Engineer: The target is an acyl carrier protein from Alteromonadales: MPAQQTLIEAFAVALEIEPQEVVDSLTYSEHPKWDSTAHMILVAQLEADFDVMFEIDDIIDMSSVKKAKEILTKYQPSLSFDG

The starting binder is a nanobody: QVQLVESGGGLVQAGGSLRLSCAVSGRTSSISIAGWFRQAPGKEREFVATILWSVDLTLYADSVKGRFTISRDTAKNMVFLQMNSLKIEDTALYYCAVSLSRRVGLAKLLLNLAYWGQGTQVTVSS

The two are predicted to dock like this:
């Protein structure tokens, strides 16, 4: 389960929230700590952690934890976020 | 095939404000990200601010957060840096830069911008 833990920690650090708050339904528009700056920090953290370079449309579309998993899987199809 | 020209630099007293402009010309339809960087005498170039071209998503260096604001006008292909509450340590040559890559590379911001201007000098005096 390294991918699930890695993703949770990236969100928790970038958004400055507790790991338990990082659930699939967490959304950019509904959480006050997920603002523009946090979003860019999150993207940078995910690029570093998963060794990917997101296309700009994917950065824009990454509006929830669920979407982040879907986008990462597009770049690394072998990823599993079971946990 | 993109040229950048900075303007708006000058001499300003500490606590003052300055607005830098960057005109981007050439094949501008593929601009993905724009940023401002600076280099003080005897120091390495450092990141100041960046903005995604298609949306208003911004990132700032900690040293300028709350004092500087990056913006862009996609219709006029302009990038701006509003600098308020200027400090002596803000003295530097300021560069505008853009990337045309569809992959923005935010984790390596300082290494991935493809086109740079020649810079505009900002000097902050006491």
């Amino acid at each position: 389960m390294p991918a699930q833990q890695t993703l949770i920690e990236a969100f928790a650090v970038a958004l400055e929230i507790e790991p338990q708050e990082v659930v699939d339904s967490l959304t950019y528009s509904e959480h006050p700590k997920w603002d523009s700056t946090a979003h860019m920090i999150l993207v940078a953290q995910l690029e570093a952690d998963f060794d990917v370079m997101f296309e700009i449309d994917d950065i824009i579309d990454m509006s929830s934890v669920k979407k982040a998993k879907e986008i990462l899987t597009k770049y690394q199809p072998s990823l599993s976020f079971d946990g | 095939q993109v040229q950048l020209v900075e303007s708006g630099g000058g001499l300003v007293q500490a606590g003052g404000s300055l607005r830098l402009s960057c005109a981007v010309s050439g094949r501008t339809s593929s601009i993905s990200i724009a940023g401002w960087f600076r280099q003080a005498p005897g120091k390495e170039r450092e990141f100041v601010a960046t903005i995604l071209w298609s949306v208003d998503l911004t990132l700032y260096a900690d040293s300028v957060k709350g004092r500087f604001t990056i913006s862009r006008d996609t219709a006029k292909n302009m990038v701006f840096l509003q600098m308020n509450s200027l400090k002596i340590e803000d003295t530097a040559l300021y560069y505008c830069a853009v990337s045309l890559s569809r992959r923005v590379g935010l984790a390596k911001l300082l290494l991935n911008l493809a086109y740079w201007g020649q810079g505009t000098q900002v000097t902050v005096s006491s």

Where do they meet?

Analyst: At a mostly helical site, where the target's hydrophobic Met40, Val43, Ala44, Ile56 and Ile60 lie alongside acidic Glu47, Glu55 and Asp57. The nanobody engages it mainly through CDR2 and CDR3. Numbering is sequential along each chain and follows no antibody scheme. Every structure and binding outcome here is computed, and none is measured.

Engineer: What does Ser32→Gly do in the binder's CDR1?

Analyst: The design is far less likely to bind, by the model. Ser32 only grazes target Ile56, yet with glycine there is no reliable pose. So faint a contact hardly explains this; added loop flexibility might.

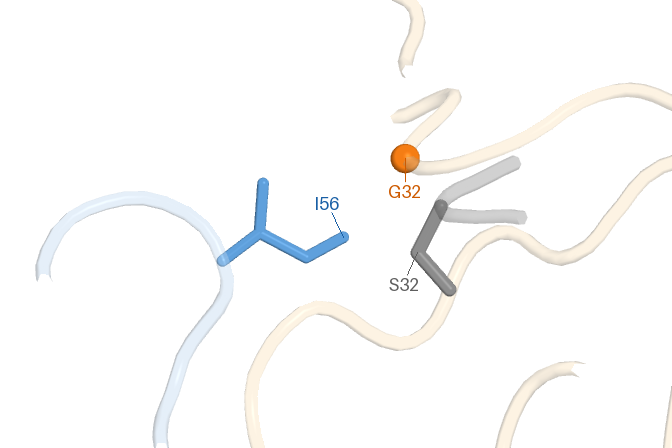
Ser32→Gly near target Ile56, with the old side chain gray, the new one orange and target residues blue. The close-ups each come from a single predicted structure, whose polar contacts are dashed; the text counts only contacts that most of the models share.

Engineer: And Val55→Gly + Leu111→Glu?

Analyst: The predicted effect is strongly negative, and the binder's placement becomes uncertain. Glycine removes the CDR2 side chain resting on target Ile60. Leu111 in CDR3 has no consistent target contact, but a charge there could disturb the loop, so either mutation may be responsible.

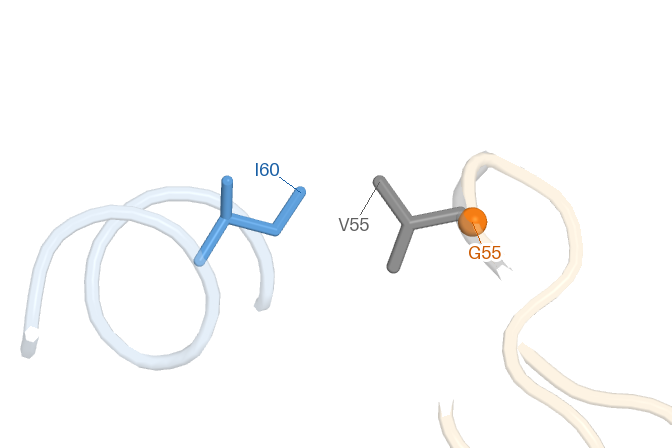
Val55→Gly on the earlier pose, beside target Ile60.

Engineer: What about Leu52→Phe + Ala107→Ser + Asn112→Tyr?

Analyst: The predicted effect is about neutral, so the start remains the working design. Phe52 keeps leucine's contacts with target Met40 and Ile56 and adds Ile59 and Ile60. Ser107 preserves the backbone hydrogen bond to target Glu47, and Tyr112 leans on target Met53, which asparagine only brushes. More contact need not mean a better design.

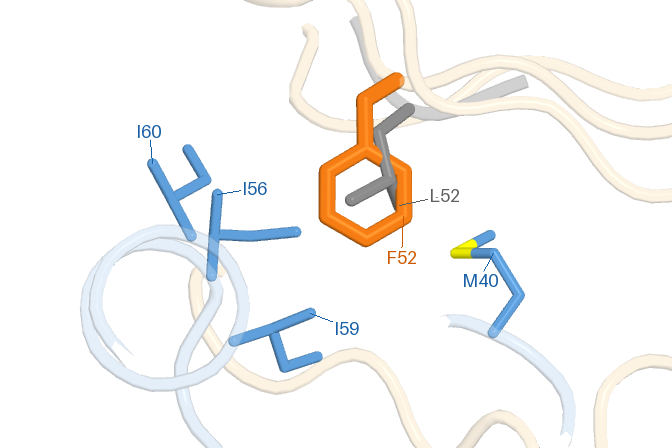
Leu52→Phe among target Met40, Ile56, Ile59 and Ile60.

Engineer: How does Ser32→Trp fare?

Analyst: It is expected to be a much weaker binder, with no dependable pose. Serine's light touch on target Ile56 gives way to a bulky ring. Since glycine also fares poorly, this position may have a narrow tolerance for shape.

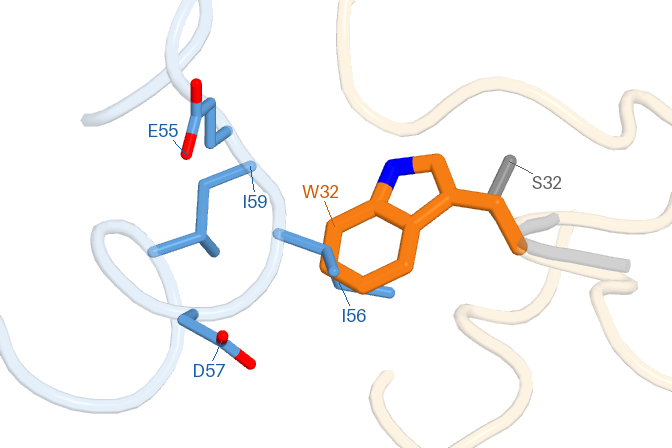
Ser32→Trp on the earlier pose, near target Glu55, Ile56, Asp57 and Ile59.

Engineer: And Val104→Ser, in CDR3?

Analyst: Binding is much less likely, by the model, and no clear pose emerges. Val104 makes a backbone-to-backbone hydrogen bond with target Phe54. Serine could make that bond too, which suggests that valine's branched, nonpolar side chain helps seat the loop.

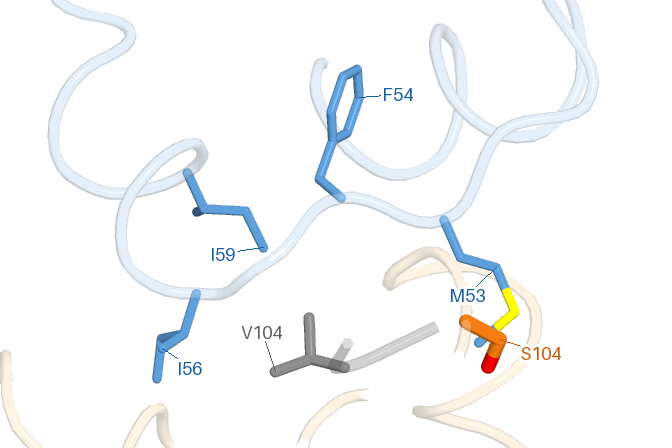
Val104→Ser on the earlier pose, near target Met53, Phe54, Ile56 and Ile59.

Engineer: What does Asp56→His do in CDR2?

Analyst: The predicted effect is positive, and this becomes the working design. Both residues only skim target Ser36, and binder Arg102 loses its salt bridge to target Glu55, so the contacts don't explain the gain. Removing a negative charge near an acidic target may help.

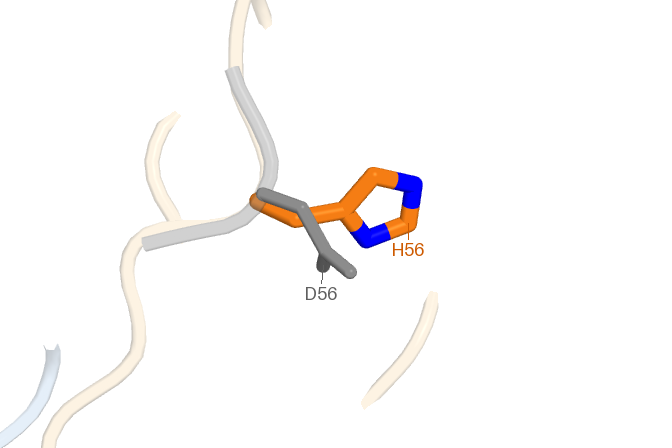
Asp56→His, with no target residue close enough to be drawn.

Engineer: What about Ser32→Asp + Leu52→Ala + Thr58→Val?

Analyst: A far weaker binder is expected, without a settled pose. In the working design, Ser32 rests on target Ile56, Leu52 meets target Met40, and Thr58 makes only glancing contacts. A charge beside isoleucine and less coverage of methionine are both plausible costs, but they can't be separated.

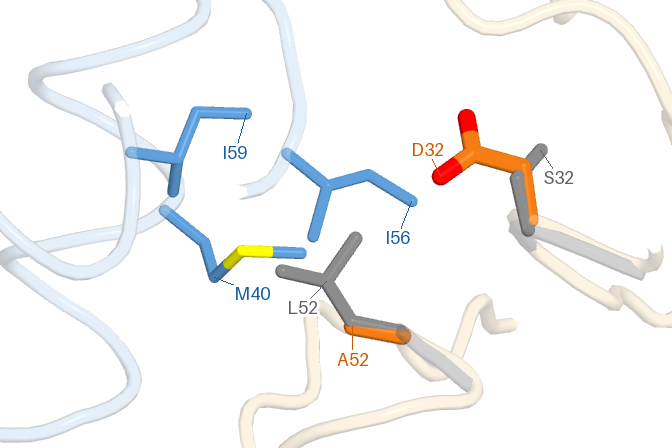
Ser32→Asp + Leu52→Ala on the earlier pose, near target Met40, Ile56 and Ile59.

Engineer: And Val104→Ala + Ala107→Leu?

Analyst: The predicted effect is strongly negative, leaving the pose unresolved. Before the change, Val104 lies against target Ile56, and Ala107 against target Glu47 and Ala48. Shrinking the first may leave a gap, while enlarging the second may crowd the helix.

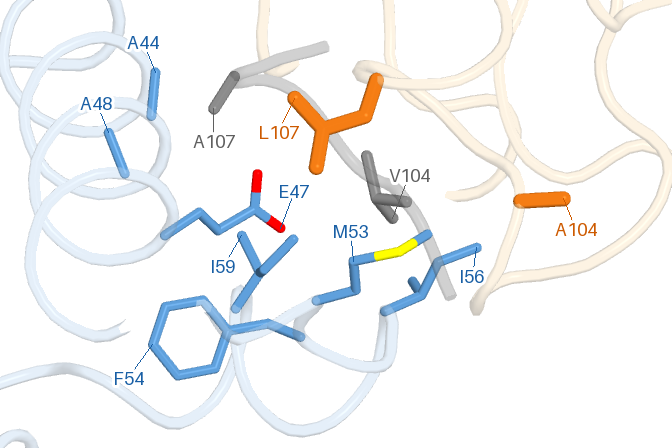
Val104→Ala + Ala107→Leu on the earlier pose, near target Glu47, Ala48, Phe54 and Ile56.

Engineer: How does Thr50→Gly + Leu59→Trp + Arg103→Ile fare?

Analyst: It is expected to be a stronger binder and becomes the working design. Trp59 covers target Thr37 and Met40, where leucine meets Met40 and Ile41. Ile103 stays against target Met53 and Glu55 without arginine's salt bridge, and Gly50 gives up a faint contact with target Met40.

Elsewhere, binder Leu52 reaches target Ile60, the backbone of binder Tyr60 bonds to target Thr37, and binder Lys65 forms a salt bridge with target Asp35. The broad ring may help seat the neighbouring framework, but no single mutation can take the credit.

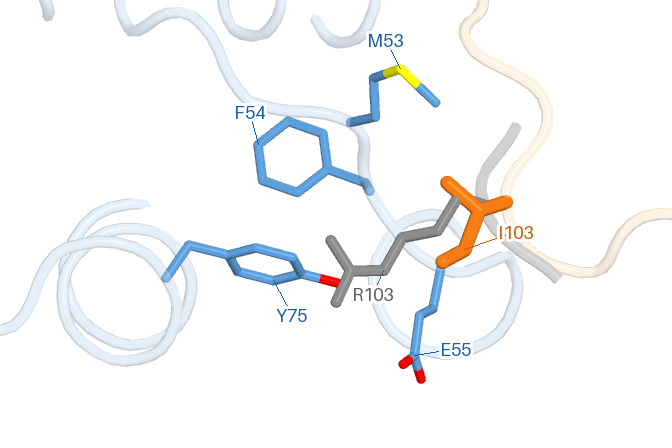
Arg103→Ile beside target Met53, Phe54, Glu55 and Tyr75.

Engineer: What about Ser54→Gly + Gly105→Leu?

Analyst: By the model, this design is far less likely to bind, and it can't be placed reliably. Ser54 only brushes target Ile60, as Gly105 does target Glu47 and Met53. CDR2 may loosen, or CDR3 may lack room for leucine.

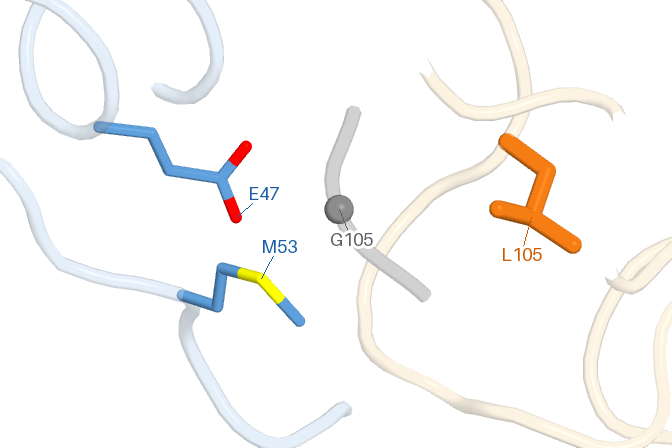
Gly105→Leu on the earlier pose, beside target Glu47 and Met53.

Engineer: And Ser54→Glu + Ile103→Tyr + Leu106→Arg?

Analyst: The predicted effect is large and negative. Leu106 nestles among target Met40, Val43, Ala44 and Ile59, whereas arginine turns to target Ala48 and Asp51. The backbone bonds from binder positions 106 and 107 to target Glu47 disappear, and Glu54 brings a like charge near target Asp57. Arginine's new salt bridge and Tyr103's added contact with target Phe54 apparently can't compensate.

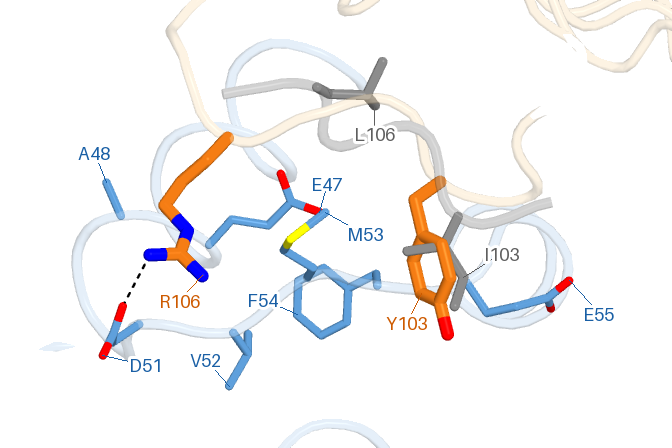
Ile103→Tyr + Leu106→Arg near target Glu47, Ala48, Asp51 and Met53, with the old binder laid onto the new pose.

Engineer: What does Ser32→Asp + Gly105→Asn + Ala107→Thr do?

Analyst: It is expected to give a much weaker binder, with no trustworthy pose. Aspartate again puts charge by target Ile56, while the other two add bulk near the backbone bond from Ala107 to target Glu47. Any of them could contribute.

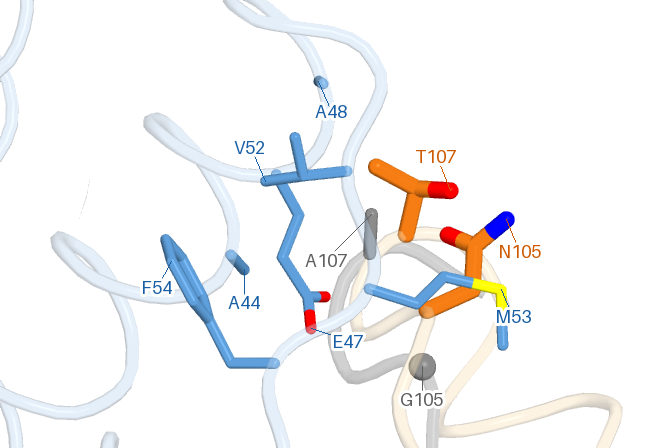
Gly105→Asn + Ala107→Thr on the earlier pose, near target Ala44, Glu47, Ala48 and Met53.

Engineer: How about Val55→Ala + Gly105→Ser?

Analyst: Binding becomes far less likely, by the model. Ala55 still reaches target Ile60, and Ser105 presses on target Met53, which glycine only grazes. However, binder Ile103 loses that methionine and binder Ser32 loses target Ile56, suggesting that the loops shift.

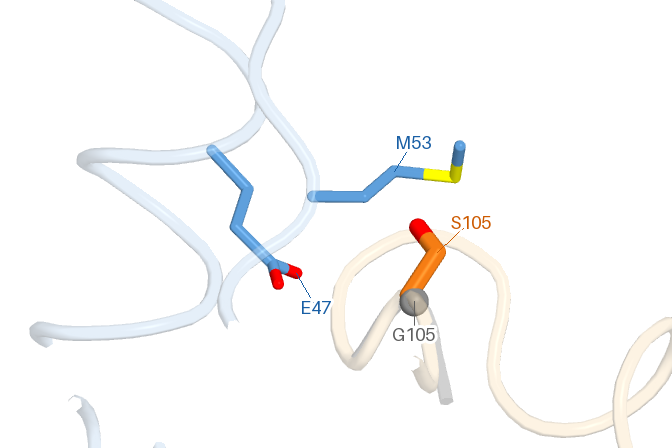
Gly105→Ser beside target Glu47 and Met53.

Engineer: And Gly105→Ser alone?

Analyst: The predicted effect is negative, though less so than for the pair. Serine again gains target Met53 while binder Ser32 loses target Ile56. Even a small side chain seems to disturb the fit at 105, and the pair's larger drop suggests that trimming Val55 adds a cost.

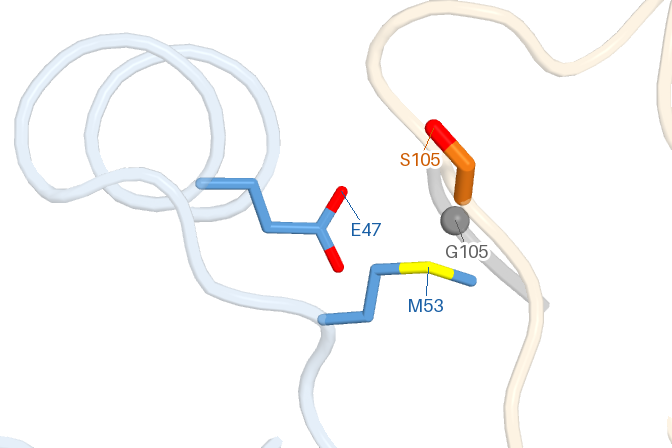
Gly105→Ser as a single mutation, with target Glu47 and Met53.

Engineer: What about Ser32→Ile + Arg102→Ile?

Analyst: A much weaker binder is expected, and its placement is uncertain. Arg102 has a backbone bond to target Ile56 and a salt bridge to target Asp57; isoleucine can't supply the bridge. Replacing Ser32 beside target Ile56 could also explain the drop, given the earlier designs.

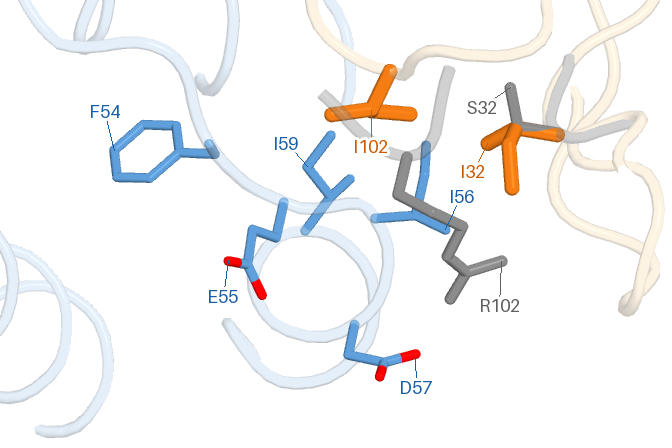
Ser32→Ile + Arg102→Ile on the earlier pose, near target Glu55, Ile56 and Asp57.

Engineer: And Leu52→Ile + Ile103→Arg?

Analyst: This design is more likely to bind, by the model, and becomes the working design. Ile52 keeps leucine's contacts with target Met40 and Ile60. The restored Arg103 stays on target Met53 and regains a salt bridge to target Glu55, although binder Arg102 loses its bridge to target Asp57. Arginine's nonpolar stem and charged tip plausibly suit this spot, but Ile52 may contribute too.

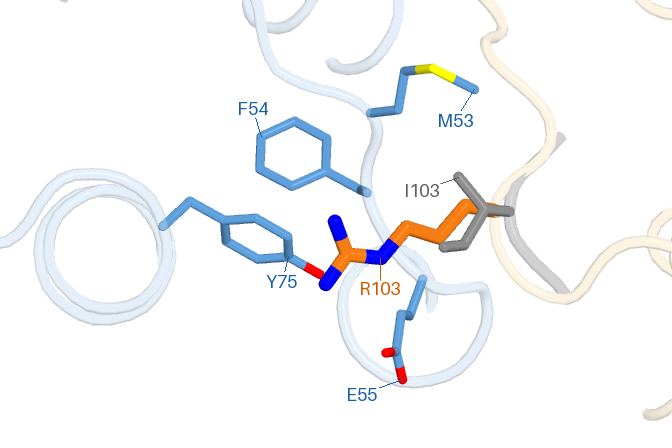
Ile103→Arg beside target Met53, Phe54, Glu55 and Tyr75.

Engineer: How does Trp59→Leu + Ala107→Leu fare?

Analyst: The predicted effect is strongly negative, with no clear pose. The ring over target Thr37 and Met40 is gone, and a larger residue replaces alanine against target Ala48. The starting design holds a pose with Leu59, so crowding at 107 is the likelier cause, though it isn't isolated.

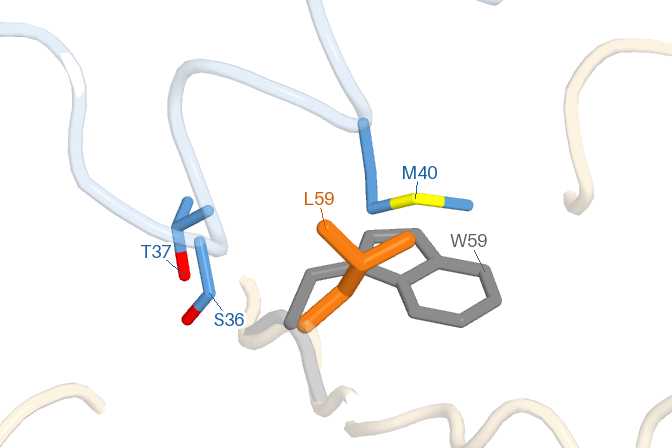
Trp59→Leu on the earlier pose, near target Ser36, Thr37 and Met40.

Engineer: What about Leu106→Phe + Ala107→Phe?

Analyst: It is expected to be a far weaker binder. Phe106 keeps leucine's contacts and also reaches target Ile56, and binder Arg102 regains target Asp57. But Phe107, while still on target Ala48, loses the backbone bond to target Glu47, and binder Ser32 leaves target Ile56. The rings may be too bulky for close seating.

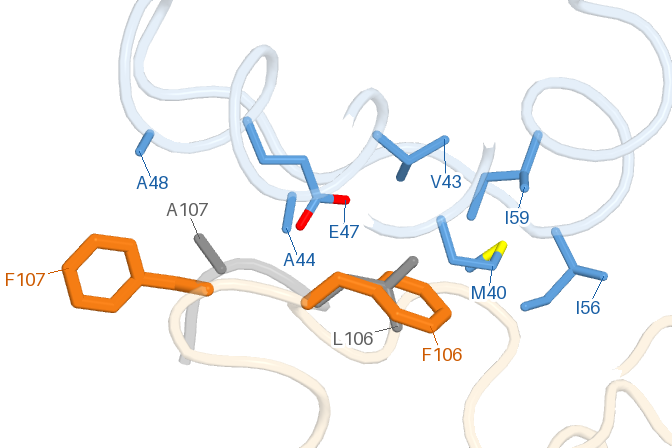
Leu106→Phe + Ala107→Phe among target Met40, Val43, Glu47, Ala48 and Ile56.

Engineer: And Ile52→Trp + Trp59→Tyr + Leu106→Arg?

Analyst: The design is much less likely to bind, by the model, and has no reliable pose. All three replaced residues touch target Met40. Arginine again seems ill suited to that hydrophobic patch, though either aromatic substitution could also hurt.

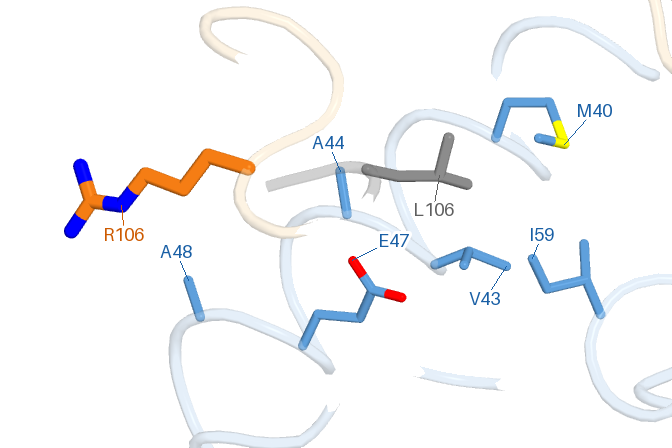
Leu106→Arg on the earlier pose, near target Met40, Val43, Ala44 and Ile59.

Engineer: Which design is best overall?

Analyst: The working design with Thr50→Gly + Leu52→Ile + Asp56→His + Leu59→Trp. It is expected to be a far stronger binder than the start, and its interface is confidently predicted.

Its sequence is: QVQLVESGGGLVQAGGSLRLSCAVSGRTSSISIAGWFRQAPGKEREFVAGIIWSVHLTWYADSVKGRFTISRDTAKNMVFLQMNSLKIEDTALYYCAVSLSRRVGLAKLLLNLAYWGQGTQVTVSS

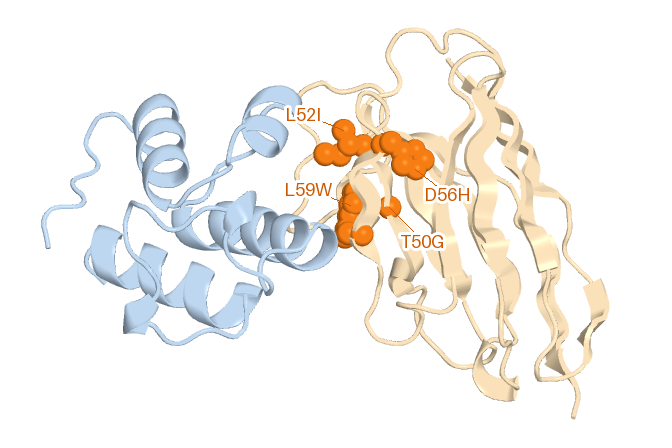
The final complex, with the target pale blue, the binder pale orange and side chains that differ from the start as orange spheres.

Engineer: What does this target want from a binder?

Analyst: The predictions favor nonpolar side chains around target Met40: Leu106 from CDR3, and Ile52, Leu57 and Trp59 from CDR2, with Val55 covering target Ile60. At the acidic rim they favor positive partners, Arg102 and Arg103 for target Glu55 and Lys65 for target Asp35, along with histidine over aspartate at binder position 56. Hydrogen bonds from the binder's backbone to target Ser36, Thr37, Glu47 and Ile56 complete the interface.

They also favor keeping the binder's compact Ser32, Val104, Gly105 and Ala107, although serine appears tolerable at 107. The things to avoid are charge at 106, bulk at 107 and an acidic residue near target Asp57, with the caution that those three lessons come from combined mutations.